User: The target is a VRR-NUC domain-containing protein from a marine sediment metagenome.

Target sequence: MATSKLREKQVEARIVKRAREHGGTAYKFTSPGRRAVPDRILVVPCFDMIPFVEAKRPGEVPTPSQEREHKKLRNAGAVVFVVDTYEKIDWMFEQLCNGACK

Starting nanobody, numbered sequentially along its chain: QVQLQESGGGLVQAGGSLRLSCAASGNVFRIIVGGWYRQAPGKEREFVASITINGRTNYADSVKGRFTISRDNAKNTVYLQMNSLKPEDTAVYYCAVIADDRDNTGGAAGYWGQGTQVTVSS

A model of the two together, with the target as the first chain:
């Protein structure tokens, strides 16, 4: 399928583009000493939260190390998205902005 | 996997009220965003209301003042109280949520219910 040919960088680029289109920024996220943290933090005016997002090639899932980090973040109250298609990215933005931003 | 169960639809006279429920079950940790959409025959599906985990609500202009969205986090359930119903509110109402689960490697994900019919007679 055409979406199965997407590279991870193309998926991530869509996240960056959608954040910019909504007046925000998808900041690259790193944490010294914790290599399996999510790729980006989304700071977008129409969101009422600051979610983490991990981009994957279509059909790929987080590694076990990433799963452990994502679970720690969720247990601490953070929201972590894992997206592997343009459709999931667009849906995430639609739901989080869903009429809330002017 | 998370499963959504909608309930509370039915037939009601104009001016009446209904309360819709959308219960998330399965390996659900929490609902991040809960929402309701509706689709009348021959029309596109439209947004009705949403509520985030932080409690922010948003409503379509056509339902403001008449409908109230709320949530019960202990039950992982989203509600839509529909008052002062009009015939033009007749539609299939769909629950849609973004939810976490505790063990899901896919992160927060979207789910849709199968829909519940609301019919408002004149």

Reply: Every structure and every effect on binding described here is computed rather than measured.

User: Does the candidate with binder Arg56 to Met and Arg102 to Asp bind less or more avidly than the starting design?

Reply: Less avidly, by prediction, so the start remains the running best. In CDR2, Met56 still rests against target Asp48 but loses arginine's hydrogen bonds to the backbone of target Cys46 and Leu96. That probably matters more than the CDR3 replacement, since Arg102 only grazes target Lys71.

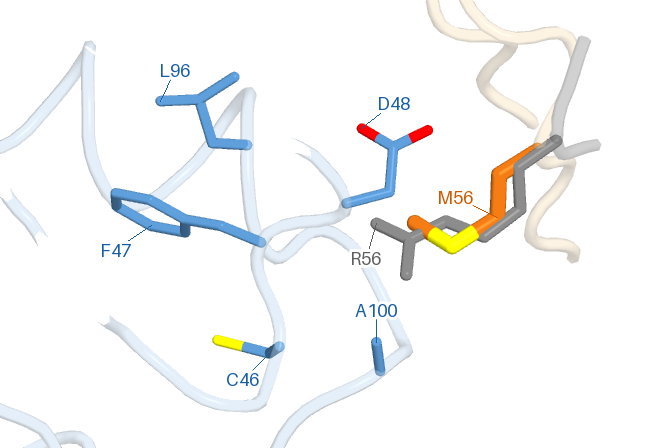
Arg56 to Met near target Cys46, Asp48 and Leu96, with the old side chain gray, the new one orange and target residues blue. Here and below, any dashes link polar atoms that lie close in one sampled model; the description keeps to bonds found in a majority of the models.

User: Do Ile98 to Gln and Asp100 to Glu weaken or strengthen binding?

Reply: They strengthen predicted binding, and both CDR3 replacements enter the running best. Gln98 gives up isoleucine's contact with target Trp91, but stays against target Phe81 and Gln95, and its amide hydrogen-bonds to the latter. The longer Glu100 keeps the salt bridge to target Arg74. Neither can be credited alone.

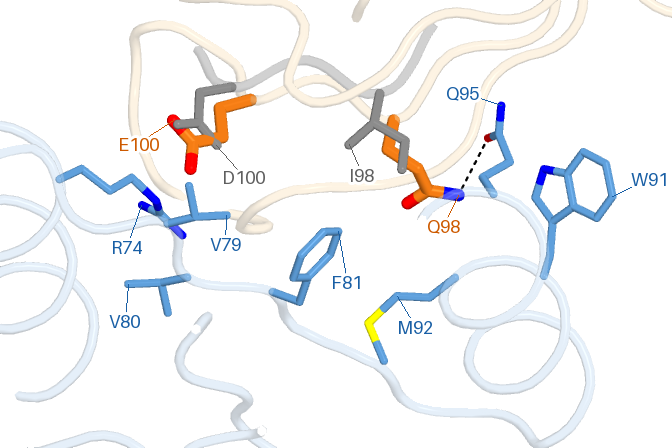
Ile98 to Gln and Asp100 to Glu, with target Arg74, Phe81, Trp91 and Gln95.

User: Do Glu100 to Leu and Thr105 to Ile impair binding?

Reply: Yes, predicted binding is severely impaired. Leu100 touches target Arg74 without a salt bridge, while Ile105 contacts target Glu67 as threonine does. Binder Arg30 and Ala108 also lose hydrogen bonds to the target backbone. A purely hydrophobic side chain may be a poor fit at binder position 100.

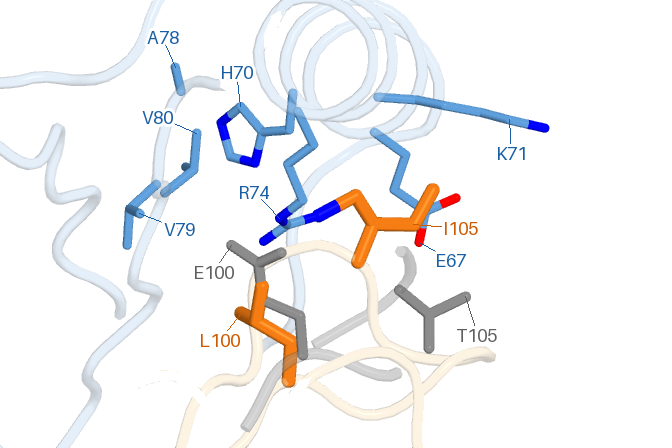
Glu100 to Leu and Thr105 to Ile, with target Glu67 and Arg74.

User: Is binding diminished with Gly106 to Pro, Gly107 to Val and Tyr111 to Leu?

Reply: No, it is predicted to be enhanced, and all three join the running best. Where two CDR3 glycines hardly reach the target, Pro106 lies against target Val82, Asp84 and Lys88, and Val107 forms a backbone-to-backbone hydrogen bond with target Val82. Leu111 only brushes target Trp91. A stiffer loop plausibly settles better along the target strand, although binder Gln98 loses its hydrogen bond.

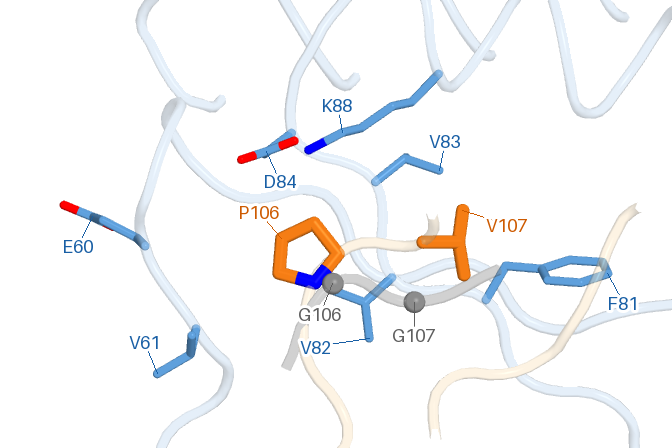
Gly106 to Pro and Gly107 to Val near target Val82, Asp84 and Lys88, with the old binder laid onto the new pose.

User: What happens to binding with Ser50 to Leu and Arg56 to Tyr?

Reply: Predicted binding decreases sharply, and no reliable complex emerges. In the running best, these CDR2 residues hydrogen-bond to the target backbone, Ser50 at Asn98 and Arg56 at Cys46. Leucine's side chain cannot make such a bond, but the cause remains uncertain.

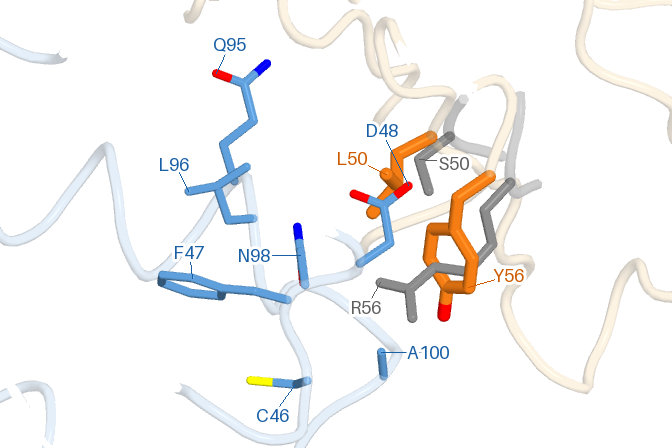
Ser50 to Leu and Arg56 to Tyr, with target Cys46, Asp48 and Asn98.

User: With Gly35 to His and Leu111 to Pro, does the nanobody bind less or more avidly than the running best?

Reply: Far less avidly, the prediction says, with no trustworthy placement on the target. Gly35 has no consistent target contact and Leu111 hardly any, so lost contacts do not explain this. Added bulk or proline's constrained backbone might disturb the nanobody's own fold.

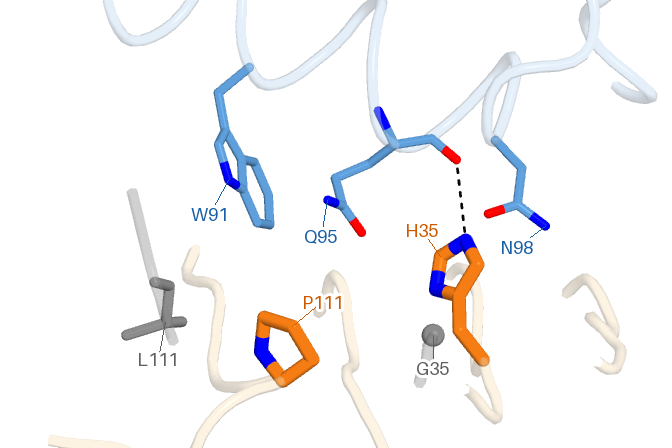
Gly35 to His and Leu111 to Pro, with target Trp91, Gln95 and Asn98.

User: Do Arg30 to Gly, Ile53 to Thr and Gly110 to Glu weaken or strengthen binding?

Reply: They greatly weaken predicted binding and leave the pose unresolved. Arg30 in CDR1 normally hydrogen-bonds to the backbone of target Ala78, while Ile53 and Gly110 skim target Met49 and Trp91, respectively. Glutamate may be hard to accommodate beside that tryptophan, but any of the three could be responsible.

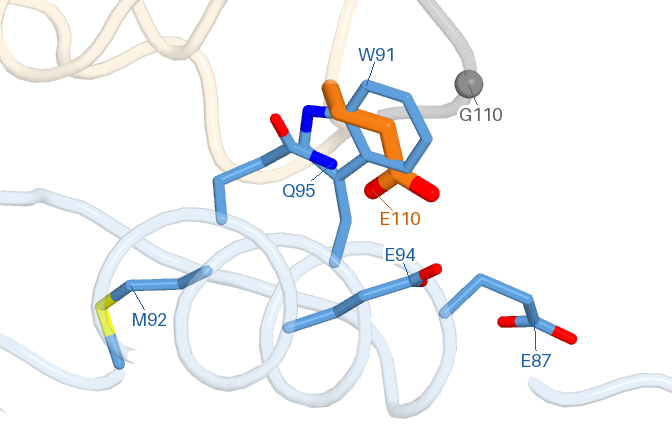
Gly110 to Glu near target Glu87, Trp91 and Glu94, with the candidate laid onto the earlier design's pose.

User: Do Thr105 to Ser, Pro106 to Thr and Gly110 to Ser impair binding?

Reply: Yes, modelled binding is impaired. Ser105 loses the contact with target Val61. Thr106 trades proline's packing against target Val82, Asp84 and Lys88 for contact with target Phe81 and a hydrogen bond to the Val80 backbone. Binder Ala96 and Val97 also release target Trp91, suggesting a less favorable seating of CDR3.

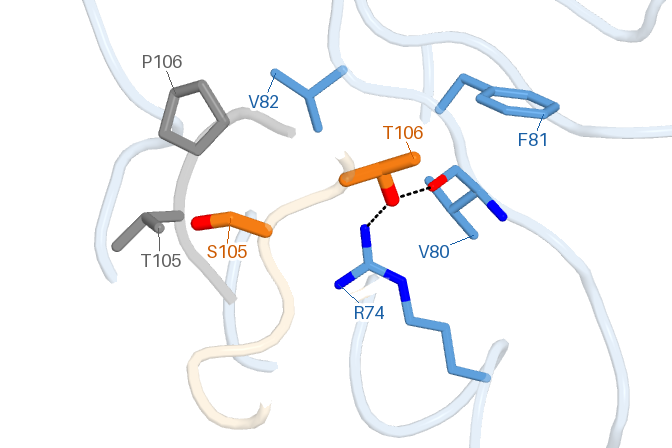
Thr105 to Ser and Pro106 to Thr near target Arg74, Val80 and Phe81, with the old binder laid onto the new pose.

User: Is binding diminished with Phe29 to Leu and Glu100 to Gln?

Reply: No, it is predicted to be about the same, and the running best stands. Leu29 makes only glancing contact with target Arg74, where phenylalanine packs. Gln100 loses the salt bridge but still contacts that arginine and, like glutamate, hydrogen-bonds to the backbone of target Val80. Polarity may therefore matter more here than charge.

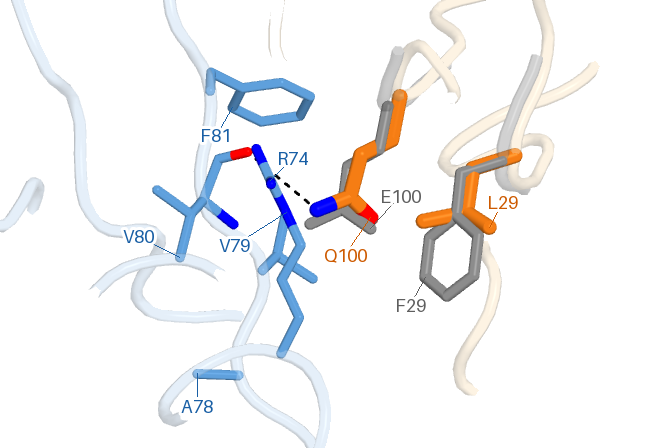
Phe29 to Leu and Glu100 to Gln, with target Arg74 and Val80.

User: Suppose Arg56 to Thr and Pro106 to Asp go in. What happens to binding?

Reply: Computed binding decreases greatly. Thr56 hydrogen-bonds to target Asp48 in place of arginine's bond to target Cys46. Asp106 gives up proline's packing and scarcely reaches target Lys88, despite their opposite charges. Binder Asn104 and Thr105 lose contacts too, so either loop could account for the drop.

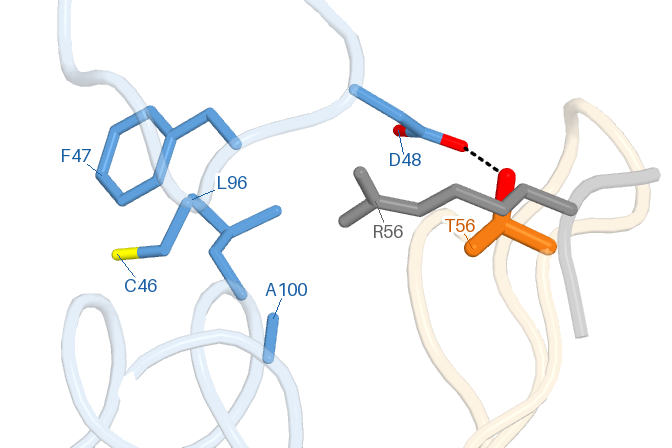
Arg56 to Thr, with target Cys46 and Asp48.

User: Does the candidate with Ile32 to Val and Pro106 to Arg bind less or more avidly?

Reply: It is expected to bind less avidly. Val32 in CDR1 retains isoleucine's hydrophobic partners, target Met49, Val79 and Phe81. Arg106 looks the likelier cause: it exchanges proline's contacts for target Val61 and brings a positive charge near target Lys88. Binder Asn104 also loses its hydrogen bonds to target His70 and Arg74.

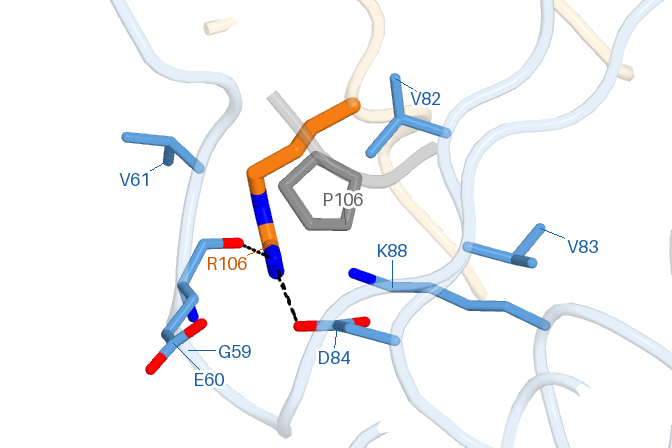
Pro106 to Arg, with target Val61, Val82 and Lys88.

User: Do Val33 to Ile and Asn58 to Lys weaken or strengthen binding?

Reply: They weaken it substantially in the prediction. Ile33 keeps valine's contacts with target Gln95 and Leu96, while binder position 58 shifts from target Gly99 to Asn98. Farther away, binder Phe29 and Glu100 lose packing. The modest local changes do not readily explain so large a drop.

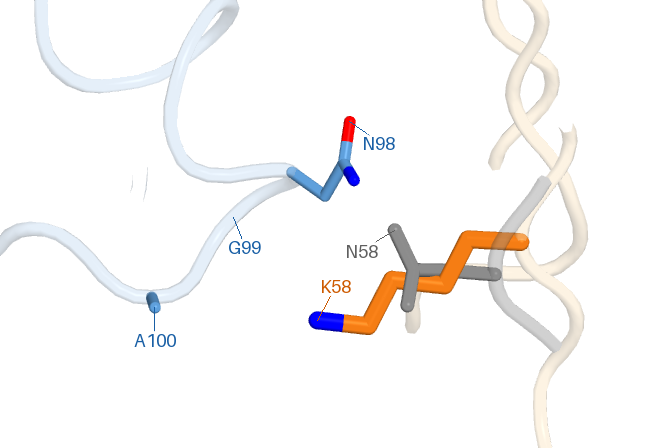
Asn58 to Lys, with target Asn98, Gly99 and Ala100.

User: Do Val33 to Ser and Gly110 to Ala impair binding?

Reply: Yes, predicted binding is heavily impaired. Ser33 hydrogen-bonds to target Gln95 but loses valine's packing against it and target Leu96. Ala110 gains contact with target Trp91, while binder Val97 loses its backbone hydrogen bond there. The new polar bond may be a poor substitute for hydrophobic contact, or the added methyl may displace CDR3.

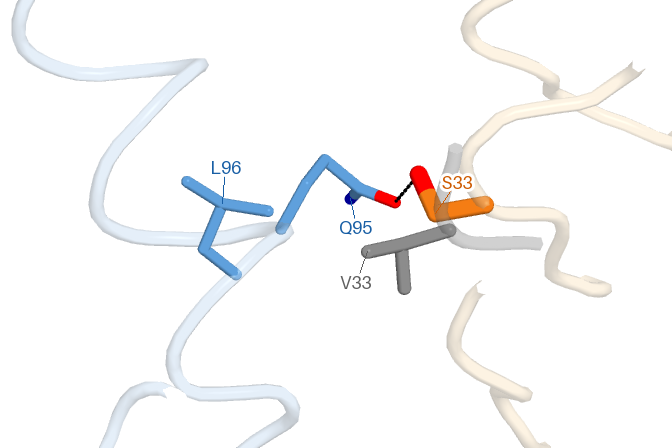
Val33 to Ser, with target Gln95 and Leu96.

User: Is binding diminished with Asn58 to Tyr and Asp101 to Glu?

Reply: No, predicted binding is enhanced, and both pass into the running best. The broad ring of Tyr58 extends the contact from target Gly99 to Ala100. Target Asp48 also gains a hydrogen bond from binder Asn54 and a salt bridge with Arg56, which lets go of target Cys46. Binder position 101 has no lasting contact either way, so CDR2 seems the likelier source, though neither replacement is tried alone.

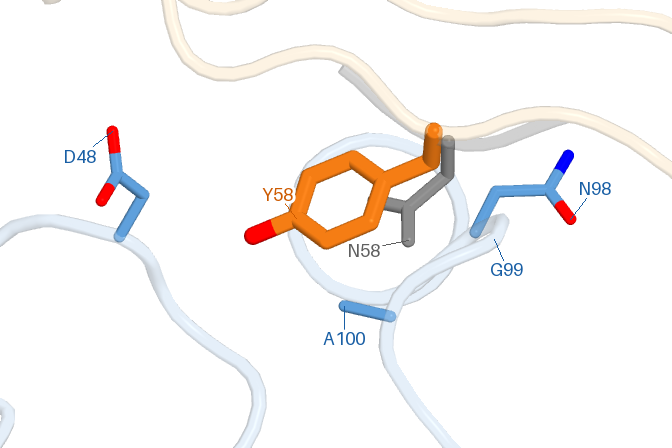
Asn58 to Tyr, with target Asp48, Gly99 and Ala100.

User: What happens to binding with Thr52 to Asn, Asn104 to Leu and Pro106 to Glu?

Reply: It is predicted to decrease steeply. Asn52 touches target Met49 and loses threonine's hydrogen bond to target Asp48. Leu104 cannot keep the hydrogen bonds to target His70 and Arg74, and meets target Pro62 and Glu67 instead. Glu106 loses proline's contacts with target Val82 and Asp84. Each loss could contribute.

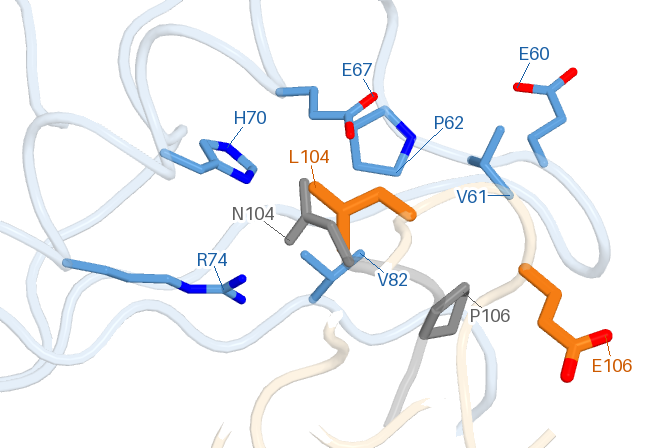
Asn104 to Leu and Pro106 to Glu, with target Pro62, His70, Arg74 and Val82.

User: With Thr52 to Glu, Val97 to Tyr and Ala99 to Tyr, does the nanobody bind less or more avidly?

Reply: Much less avidly, by prediction, and without a dependable pose. Thr52 hydrogen-bonds to target Asp48, which glutamate could repel. Val97 bonds through its backbone to target Trp91 and Ala99 grazes target Phe81, so tyrosines there might crowd CDR3. Both explanations are tentative.

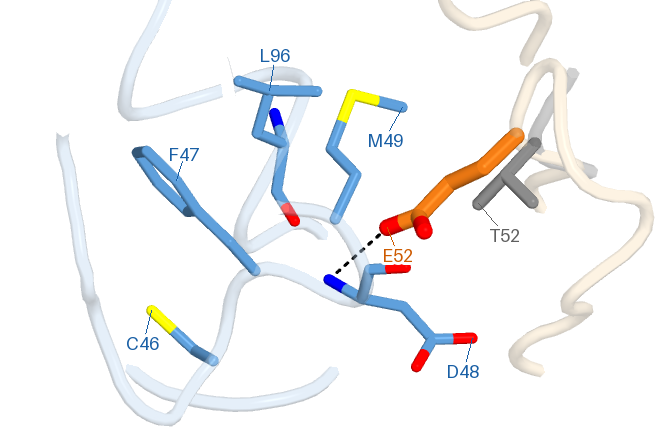
Thr52 to Glu, with target Asp48 and Met49.

User: Do Asn54 to Asp and Leu111 to His weaken or strengthen binding?

Reply: They markedly weaken modelled binding. Asn54 hydrogen-bonds to both the backbone and side chain of target Asp48, whereas Asp54 holds no stable contact. His111, like leucine, only brushes target Trp91. Swapping a hydrogen-bond donor for a negative charge beside an aspartate is the probable cause.

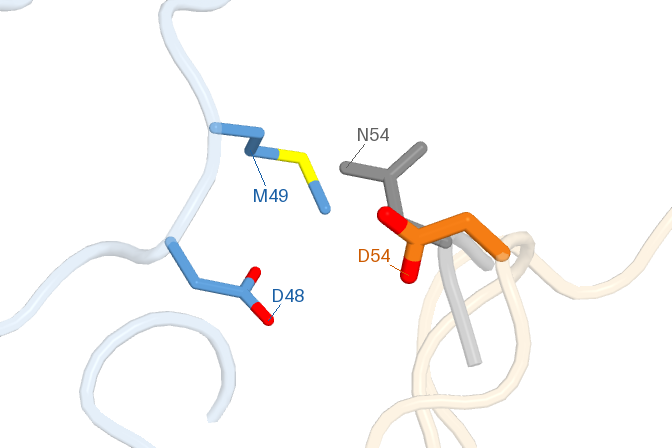
Asn54 to Asp, with target Asp48 and Met49.

User: Does Asn54 to Asp impair binding when paired with Thr105 to Pro?

Reply: Yes, predicted binding is severely impaired, with no credible bound arrangement. Thr105 normally contacts target Val61, and proline could distort that loop. Still, both candidates carrying Asp54 fare badly, consistent with repulsion from target Asp48.

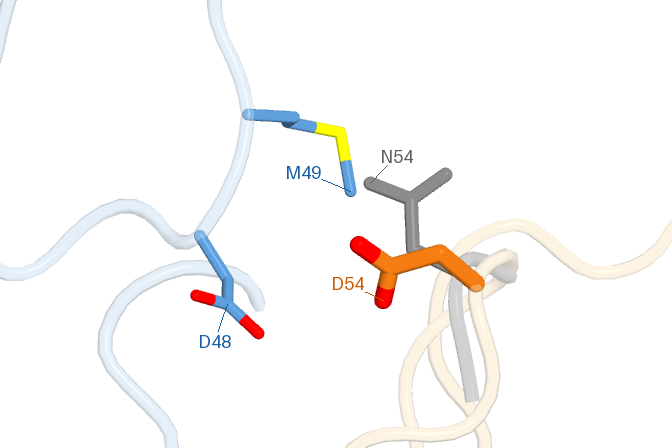
Asn54 to Asp in this candidate, with target Asp48 and Met49.

User: Which design is best overall?

Reply: The one carrying Asn58 to Tyr, Ile98 to Gln, Asp100 to Glu, Asp101 to Glu, Gly106 to Pro, Gly107 to Val and Tyr111 to Leu. It is predicted to bind far better than the start, with a confidently modelled interface.

Its sequence: QVQLQESGGGLVQAGGSLRLSCAASGNVFRIIVGGWYRQAPGKEREFVASITINGRTYYADSVKGRFTISRDNAKNTVYLQMNSLKPEDTAVYYCAVQAEERDNTPVAAGLWGQGTQVTVSS

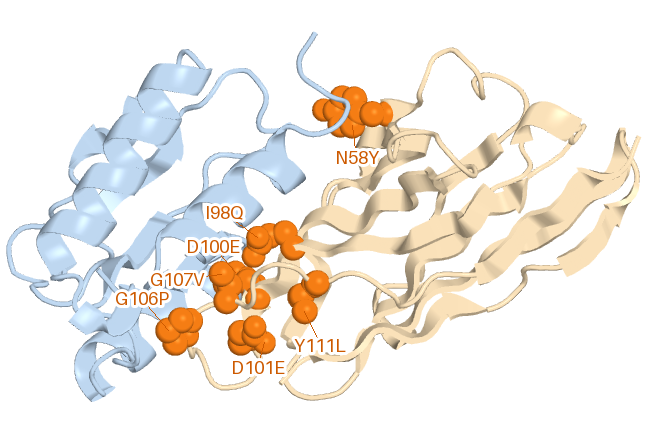
The whole final complex, with the target pale blue, the binder pale orange and side chains that differ from the start as orange spheres.

User: What does this target want from a binder?

Reply: The predictions favor a CDR3 fitted along the target strand around Phe81 and Val82. That means binder Pro106 for packing, Val107 for backbone pairing, Gln98 against target Phe81 and Gln95, and Asn104 bonding to target His70 and Arg74. Binder position 100 appears to suit a long polar side chain, glutamate or glutamine.

In CDR2, they favor hydrogen-bond donors and positive charge around target Asp48, supplied by Thr52, Asn54 and Arg56, with a small polar Ser50 at target Asn98 and an aromatic Tyr58 over target Gly99 and Ala100. In CDR1, they favor hydrophobic Ile32 against target Met49, Val79 and Phe81, and Val33 against target Leu96.

Because the replacements come in groups, these preferences are inferences. The predictions argue against acidic residues near target Asp48, positive charge near target Lys88, hydrophobic substitutes for the binder's hydrogen-bonding side chains, enlarging binder Gly35 or Gly110, and giving up binder Arg56 or Pro106.